# Editing a nanobody against a Desulfonema AdoMet activation domain-containing protein

The target is an AdoMet activation domain-containing protein from Desulfonema.

Target sequence: MEILKNIPIELTPREVMASLSQGKRDPSWMIEPAEKAVEMARDLWEPLIIYDWLRVDGVDGENVNVASDNPGHSVSLHMGPHAGLTEKAEMALVSINSIGEKLDEKVRELNQSGETLLGYLLDSVGVMALSKVGDAASALAEKEAEERGWGVGARLSPGSLVGWPVEGQHQLCGLLPMEKAGLELNSGGIIIPFKSASGFIGMGPEYKSAKVGSVCKFCMHKETCWRRKKNHGEQ

Starting nanobody, numbered sequentially along the chain: QVQLQESGGGLVQAGGSLRLSCVASGRSISSMRMVWFRQAPGKERKFVAAIRGELLFYAESVKGRFTISRDNAKNTVHLQMNSLKPEDTAVYYCHSTDYPSLEQYWGKGTQVTVSS

Computed backbone of the complex, before any changes:
């Protein structure tokens, strides 16, 4: 189990506006508030990842059997009808990433003061910052898989994967000592601070992708790329 | 896998009221940020109102006239629109961001027309 802090977050007003406008053009009403929101956010986010490595012992119907070496826990994760996405996994990264509470405190202040457009944009910046911290967690899995000559699966989360409800957070997050990172889970399966996310990333020799949730868009050696060769004929 | 369906649009006289609804399917709205946007013909799409948990957000042009709310039991978000003006005429779109995955979804829109 490891705790990472001081994760760099690079986020531009253009990225914020693109995410909110369907990527067509920058709406004129957003420009100044988006710039303010990004500038303000840089003093507010507190990036953190807590993570551990799991052994994946197999899939049984809708359940994924996992074991942590620290302190030697075994859990049958009820992942639902898409548990088969992990059947090729021999190992997995379990993680929680967070940007802390300060940004949401500021969003609440802006909301209470009536600056609700700026509050909306700051909230949106926080969502994107959380995603950037999640990309750093995915990079940990990608590096570990690469060193073993393996591929990675998609990032899977309770409340996000169809058929894996938010209550699955109790099992997944229970594999990590959340209190050591200042994190907690309420009875409804919501992580506190709210701008936090959990993830499960399977890896193994039979996974075809080198990138979490990606296709072969950065392959430098198309003819020799193990992932591209194995995925030939697929979309 | 989230689908959004708007309803409640129509024709109304200035000063009147309408209530829009957006029903989500495939996932609970409690884990989502739900947003109303609007777009008049030939104009850019503009933010109207949003709800995330207990937080409510409004554009300045609608503040005090519009109220966003949710009904978790029906997996539905509402936009109560009071004191309507001709400049509120637009197609109103429901939009969601799913917080764990950060995936975004759009509805097809519902027409609101405010006559003088």
């Amino acid at each position: 189990m490891e705790i990472l802090k001081n994760i760099p977050i690079e986020l531009t007003p253009r990225e914020v506006m693109a995410s909110l406008s369907q990527g067509k053009r920058d709406p004129s009403w957003m420009i100044e508030p988006a710039e303010k929101a990004v500038e303000m956010a840089r003093d507010l986010w507190e990036p953190l990842i807590i993570y551990d490595w799991l052994r994946v012992d197999g899939v049984d119907g809708e359940n994924v059997n996992v074991a942590s070496d620290n302190p030697g826990h075994s859990v049958s994760l009820h992942m639902g009808p898409h548990a088969g996405l992990t059947e090729k996994a021999e190992m997995a990264l379990v993680s929680i990433n967070s940007i802390g509470e300060k940004l949401d405190e500021k969003v609440r202040e802006l909301n209470q003061s009536g600056e609700t457009l700026l509050g909306y944009l700051l909230d949106s910046v926080g969502v994107m910052a959380l995603s950037k911290v999640g990309d750093a967690a995915s990079a940990l899995a990608e590096k570990e898989a690469e060193e073993r000559g393996w591929g990675v699966g998609a990032r899977l989360s309770p409340g996000s994967l169809v058929g894996w409800p938010v209550e699955g957070q109790h099992q997944l997050c229970g594999l990590l000592p959340m209190e050591k990172a200042g994190l907690e889970l309420n009875s409804g399966g919501i992580i506190i601070p709210f701008k936090s996310a959990s993830g499960f990333i399977g890896m193994g020799p039979e996974y075809k992708s080198a990138k979490v949730g990606s296709v072969c868009k950065f392959c430098m050696h198309k003819e020799t790329c193990w992932r591209r060769k194995k995925n030939h004929g697929e979309q | 896998q989230v689908q959004l369906q708007e309803s409640g649009g129509g024709l109304v006289q200035a000063g009147g009221s309408l209530r829009l609804s957006c029903v989500a399917s495939g996932r609970s709205i409690s884990s989502m940020r739900m947003v109303w946007f609007r777009q008049a013909p030939g104009k850019e799409r503009k933010f109207v109102a949003a709800i995330r948990g207990e937080l409510l957000f409004y554009a300045e042009s609608v503040k005090g006239r519009f109220t966003i709310s949710r009904d978790n039991a029906k997996n539905t978000v509402h936009l109560q629109m009071n004191s309507l003006k001709p400049e509120d005429t637009a197609v109103y779109y429901c939009h969601s961001t799913d917080y764990p995955s950060l995936e975004q979804y759009w509805g097809k829109g519902t027409q609101v027309t405010v006559s003088s």

All structures and changes in binding described here are predictions, not measurements.

## Design 1: S30L, Y99I, Y105S

In the binder's CDR3, Y99 rests against target V127 and F194, while S30 and Y105 have no steady partner. Predicted binding is improved, and this design becomes the parent.

I99 keeps the contact with target F194, L30 grazes the same ring, and S105 stays free. The binder's framework gains backbone hydrogen bonds to target L20 and Q22. These may help, but no single edit can be credited.

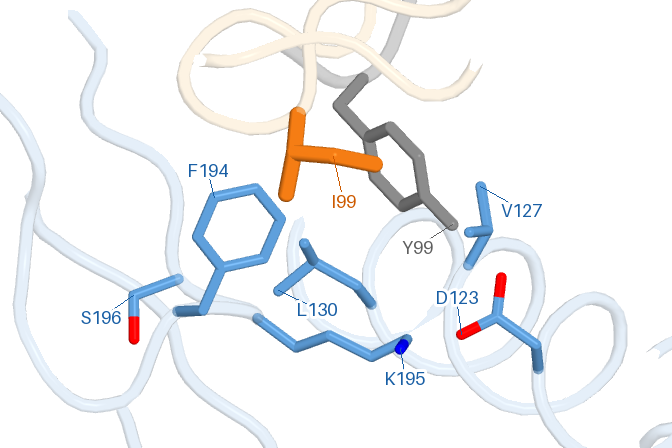
Y99I, with the old side chain gray, the new one orange, and target residues including V127 and F194 blue. Dashes in these pictures mark polar contacts in a single prediction; only those that persist from model to model count as bonds in the text.

## Design 2: R52S, L55I

In CDR2, R52 forms salt bridges with target D104 and D123 and touches F194, but lies near the like-charged K195. Binder L55 meets target R108 and N111. The edits are predicted to be neutral, so the parent stays.

The binder shifts, S52 hydrogen-bonds to target D123, and I55 meets target V107 and R108. Relief from charge repulsion may offset the lost salt bridges.

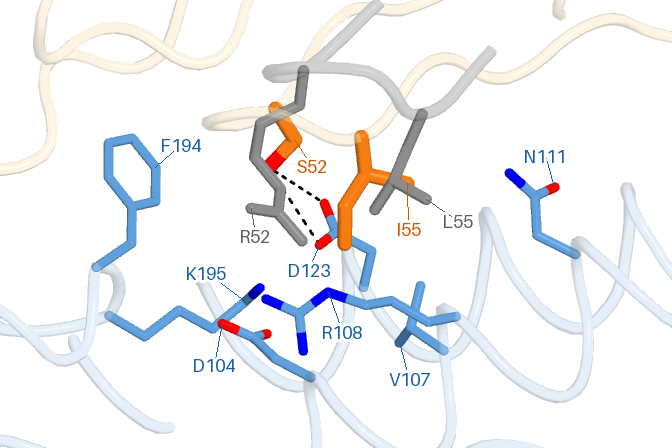
R52S and L55I with target D104, V107, R108, D123 and K195.

## Design 3: S31L, T97L, Q104N

The old residues make only glancing contacts: S31 with target I190 and F194, T97 with target V127, and Q104 with target R227. Predicted affinity increases, and all three edits are carried forward.

The binder settles differently, with L31 against target V166, L97 against target V127, and N104 brushing target Q22. Replacing small polar side chains with leucines plausibly buries more hydrophobic surface, though the edits are not tested separately.

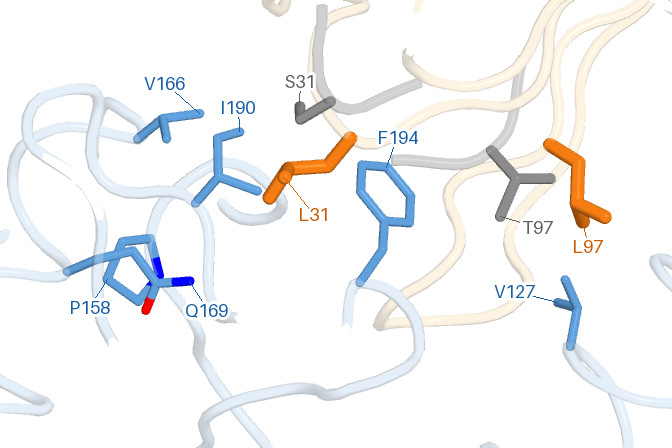
S31L and T97L with target V127, V166, I190 and F194.

## Design 4: G26V, I99V

Binder G26, in CDR1, skims target V162, while I99 spans target V127 and F194. The predicted effect is negative, and the parent is kept.

V26 adds little contact. V99, one carbon shorter than isoleucine, holds target V127 but loses F194, and binder R33 loses a hydrogen bond to target Y120. The shorter reach is a likely cause, although G26V may contribute.

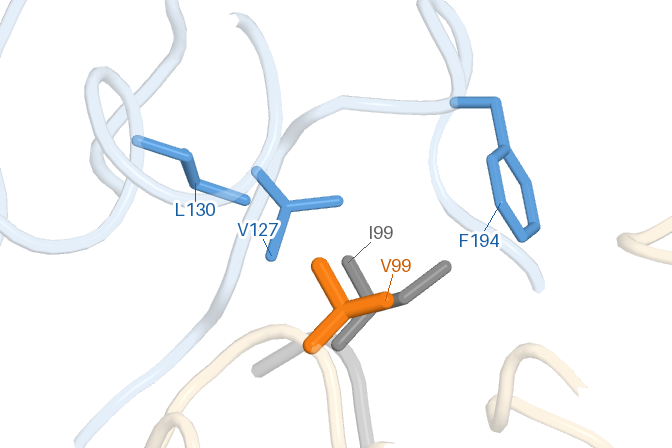
I99V with target V127, L130 and F194.

## Design 5: L31G, R33Q

In CDR1, L31 covers target V166. R33 lies against target Y120 and S124, hydrogen-bonds to both, and forms a salt bridge with target D123. The modelled interaction gets much weaker, and the edits are dropped.

G31 has no steady contact, and Q33 retains only packing against target Y120. Binder R27 also lets go of target S160 and V162. Removing bulk at two sites probably loosens the whole loop, but the share of each edit is unknown.

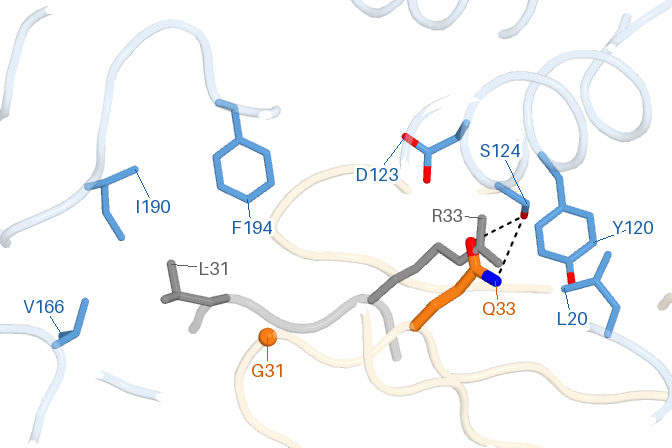
R33Q and L31G with target Y120, D123, S124 and V166.

## Design 6: G26N, F57W, L102R

Binder G26 grazes target V162, and L102 meets target V127 and S131. F57, in CDR2, covers a helical patch of target V107, N111, T116, G119, Y120 and D123. Predicted binding is essentially unchanged, and the parent stands.

N26 remains peripheral, W57 hydrogen-bonds to target N111, and R102 lies against target V127 and M128. Binder R33, K46 and R52 each lose some packing, which may cancel any gain.

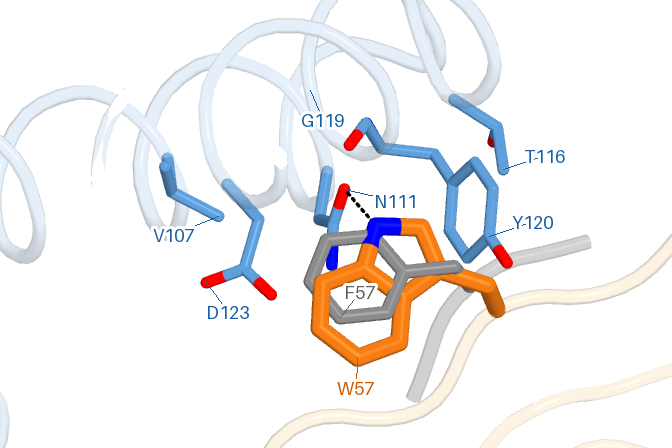
F57W with target V107, N111, T116 and Y120.

## Design 7: R52N, S101G, N104G

Binder R52 pairs with target D104 and D123, while S101 and N104 lightly touch target S160 and Q22, respectively. Predicted affinity stays about level, and the edits are not kept.

N52 hydrogen-bonds to target D123, G101 skims target S131, and G104 has no steady partner. As in design 2, an uncharged hydrogen bond seems an adequate substitute at position 52.

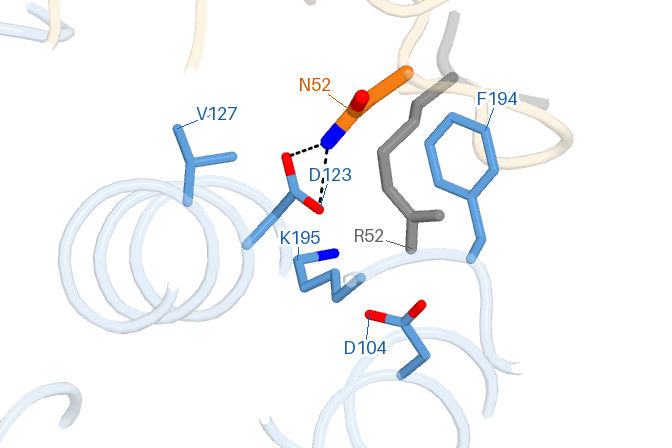
R52N with target D104, D123, F194 and K195.

## Design 8: I99L, L102F

Both CDR3 residues touch target V127, with I99 also reaching target F194 and L102 target S131. The predicted effect is neutral, leaving the parent in place.

L99 keeps both partners, unlike the valine of design 4, which supports the idea that reach matters. F102 adds target M128 without evident benefit.

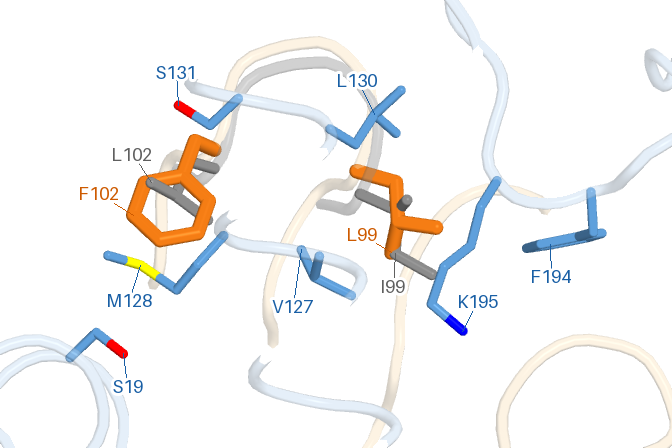
L102F and I99L with target V127, M128, S131 and F194.

## Design 9: L55I, L102A

Binder L55 leans on target R108, and L102 on target V127 and S131. The pair is predicted to be beneficial and gives the new parent.

I55 keeps its partner, while A102 almost withdraws from the surface, so local contacts do not explain the gain. Elsewhere, binder F37 meets target W29, and N104 hydrogen-bonds to the backbone of target S19. A smaller residue at 102 may allow this adjustment, but it is not tested alone.

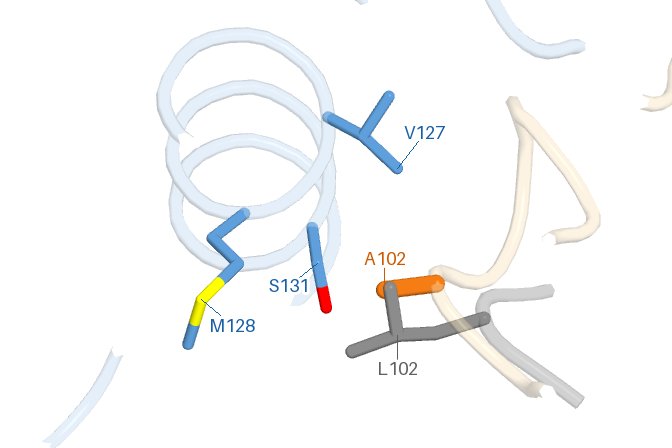
L102A with target V127, M128 and S131.

## Design 10: R52S, N104Q, S105Y

Binder R52 holds its salt bridges, N104 hydrogen-bonds to target S19 and Q22, and S105 brushes target Q22. The modelled interaction is about as strong as before, so the parent remains.

S52 bonds to target D123, Q104 keeps only the bond to target S19, and Y105 reaches target G233 near the chain's end. These look like even trades.

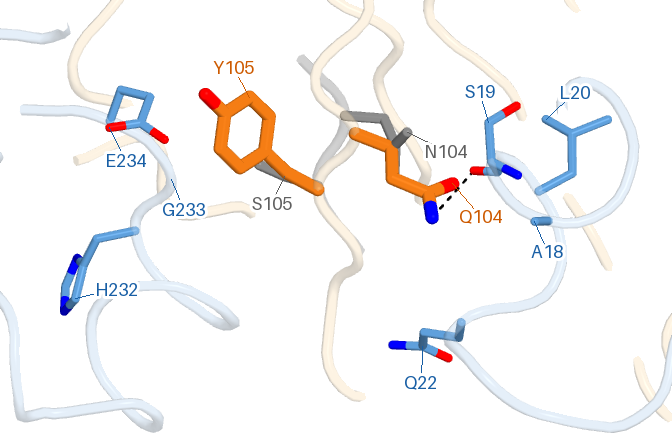
N104Q and S105Y with target S19, Q22 and G233.

## Design 11: E54D, S105Y

Binder E54, in CDR2, has no steady partner, and S105 just reaches target Q22. Predicted binding is unchanged, and neither edit is retained.

D54 forms a salt bridge with target R108, while Y105 still only grazes target Q22. The new ion pair may do little more than repay the cost of displacing water from its charges.

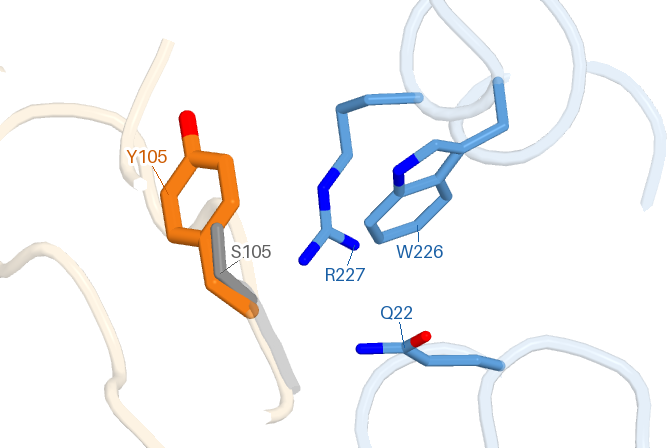
S105Y with target Q22, W226 and R227.

## Design 12: R52S, S101N

Binder R52 bridges target D104 and D123, and S101 skims target S131. The combination is predicted to be neutral and is set aside.

S52 again hydrogen-bonds to target D123, and the backbone of N101 bonds to target S131. Position 52 appears to tolerate serine in this parent too.

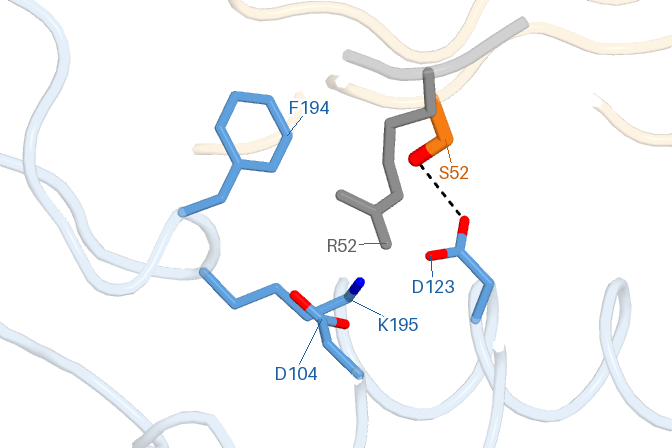
R52S with target D104, D123, F194 and K195.

## Design 13: L31Y, R52N

Binder L31 sits on target V166, and R52 pairs with the same two target aspartates. Predicted affinity hardly moves, and the parent stays.

Y31 lies against target I190 and F194 and hydrogen-bonds to the backbone of I191, while N52 bonds to target D123. A large residue at 31 can apparently use either hydrophobic patch.

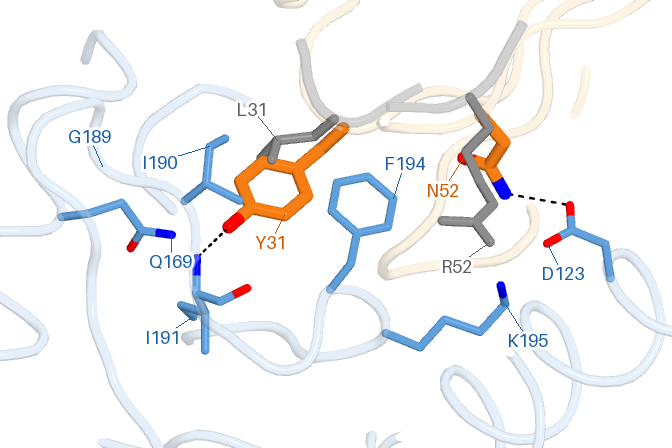
L31Y and R52N with target D123, I190, I191 and F194.

## Design 14: L30V, R33F, N104V

Binder L30 touches target V166, R33 makes its polar network with target Y120, D123 and S124, and N104 bonds to target S19 and Q22. The predicted effect is neutral, and the edits are not carried forward.

V30 grazes target I190 and F194, and V104 rests on target S19. F33 covers the same target residues as arginine, without the polar bonds. Beside design 5, this suggests that filling the site matters more than charge, though accompanying edits blur both comparisons.

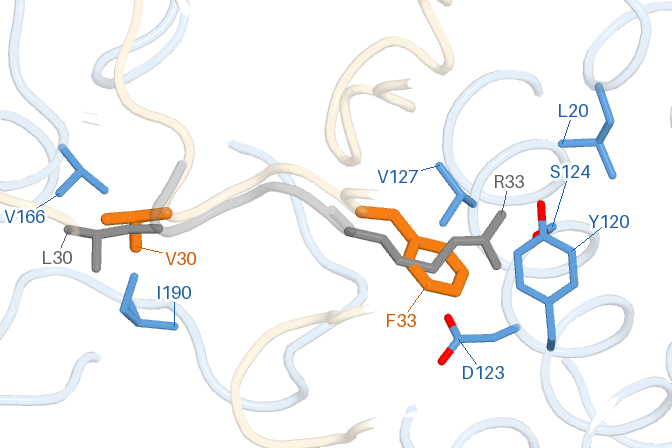
R33F and L30V with target Y120, D123, S124, V166 and I190.

## Design 15: F57V, E103A

Binder F57 covers target V107, T116, G119, Y120 and D123, whereas E103 has no steady contact. Predicted binding is about the same, and the parent is retained.

V57 touches only target N111 and T116, and A103 stays free. The binder shifts, bringing its S28 and L31 against target G159, which may compensate for the missing ring.

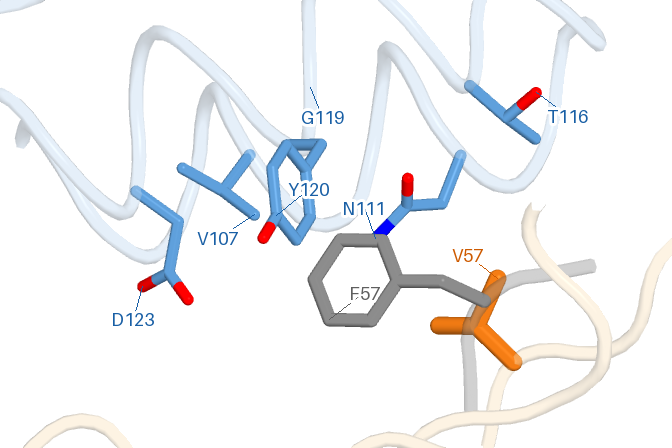
F57V with target V107, N111, T116 and Y120.

## The best design and what the target favors

Design 9 is the best overall, with a confidently modelled interface and predicted binding greatly improved over the start. It carries S30L, S31L, L55I, T97L, Y99I, L102A, Q104N and Y105S.

Final sequence: QVQLQESGGGLVQAGGSLRLSCVASGRSILLMRMVWFRQAPGKERKFVAAIRGEILFYAESVKGRFTISRDNAKNTVHLQMNSLKPEDTAVYYCHSLDIPSAENSWGKGTQVTVSS

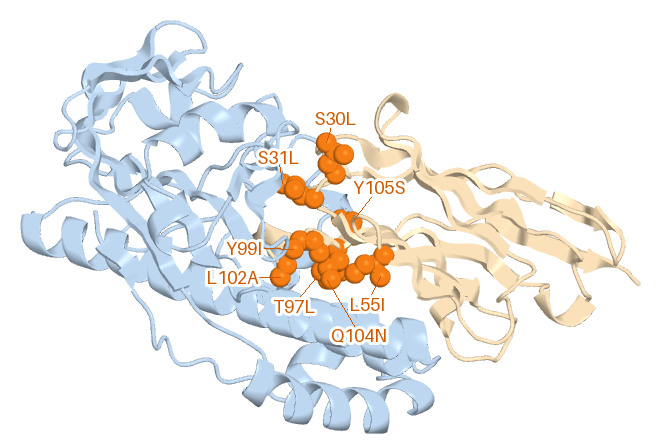
The final complex, with the target pale blue, the binder pale orange, and side chains that differ from the start as orange spheres.

The predictions favor hydrophobic side chains in CDR1 and CDR3: leucines at 30 and 31 against target V166, leucine at 97 against target V127, and isoleucine or leucine at 99 spanning target V127 and F194. Position 33 appears to need a large residue, arginine or phenylalanine, over target Y120, D123 and S124. A hydrogen-bond donor to target D123 suffices at 52, as does alanine at 102, while 57 accepts hydrophobic residues of several sizes. Framework F37 and E44 through F47 meet the target around W29, though they are never edited.

The predictions argue against shrinking 31 and 33 together, and against pairing valines at 26 and 99. Extra bulk at 57, 102 or 105, or a salt bridge from 54, brings no predicted gain in the combinations tried.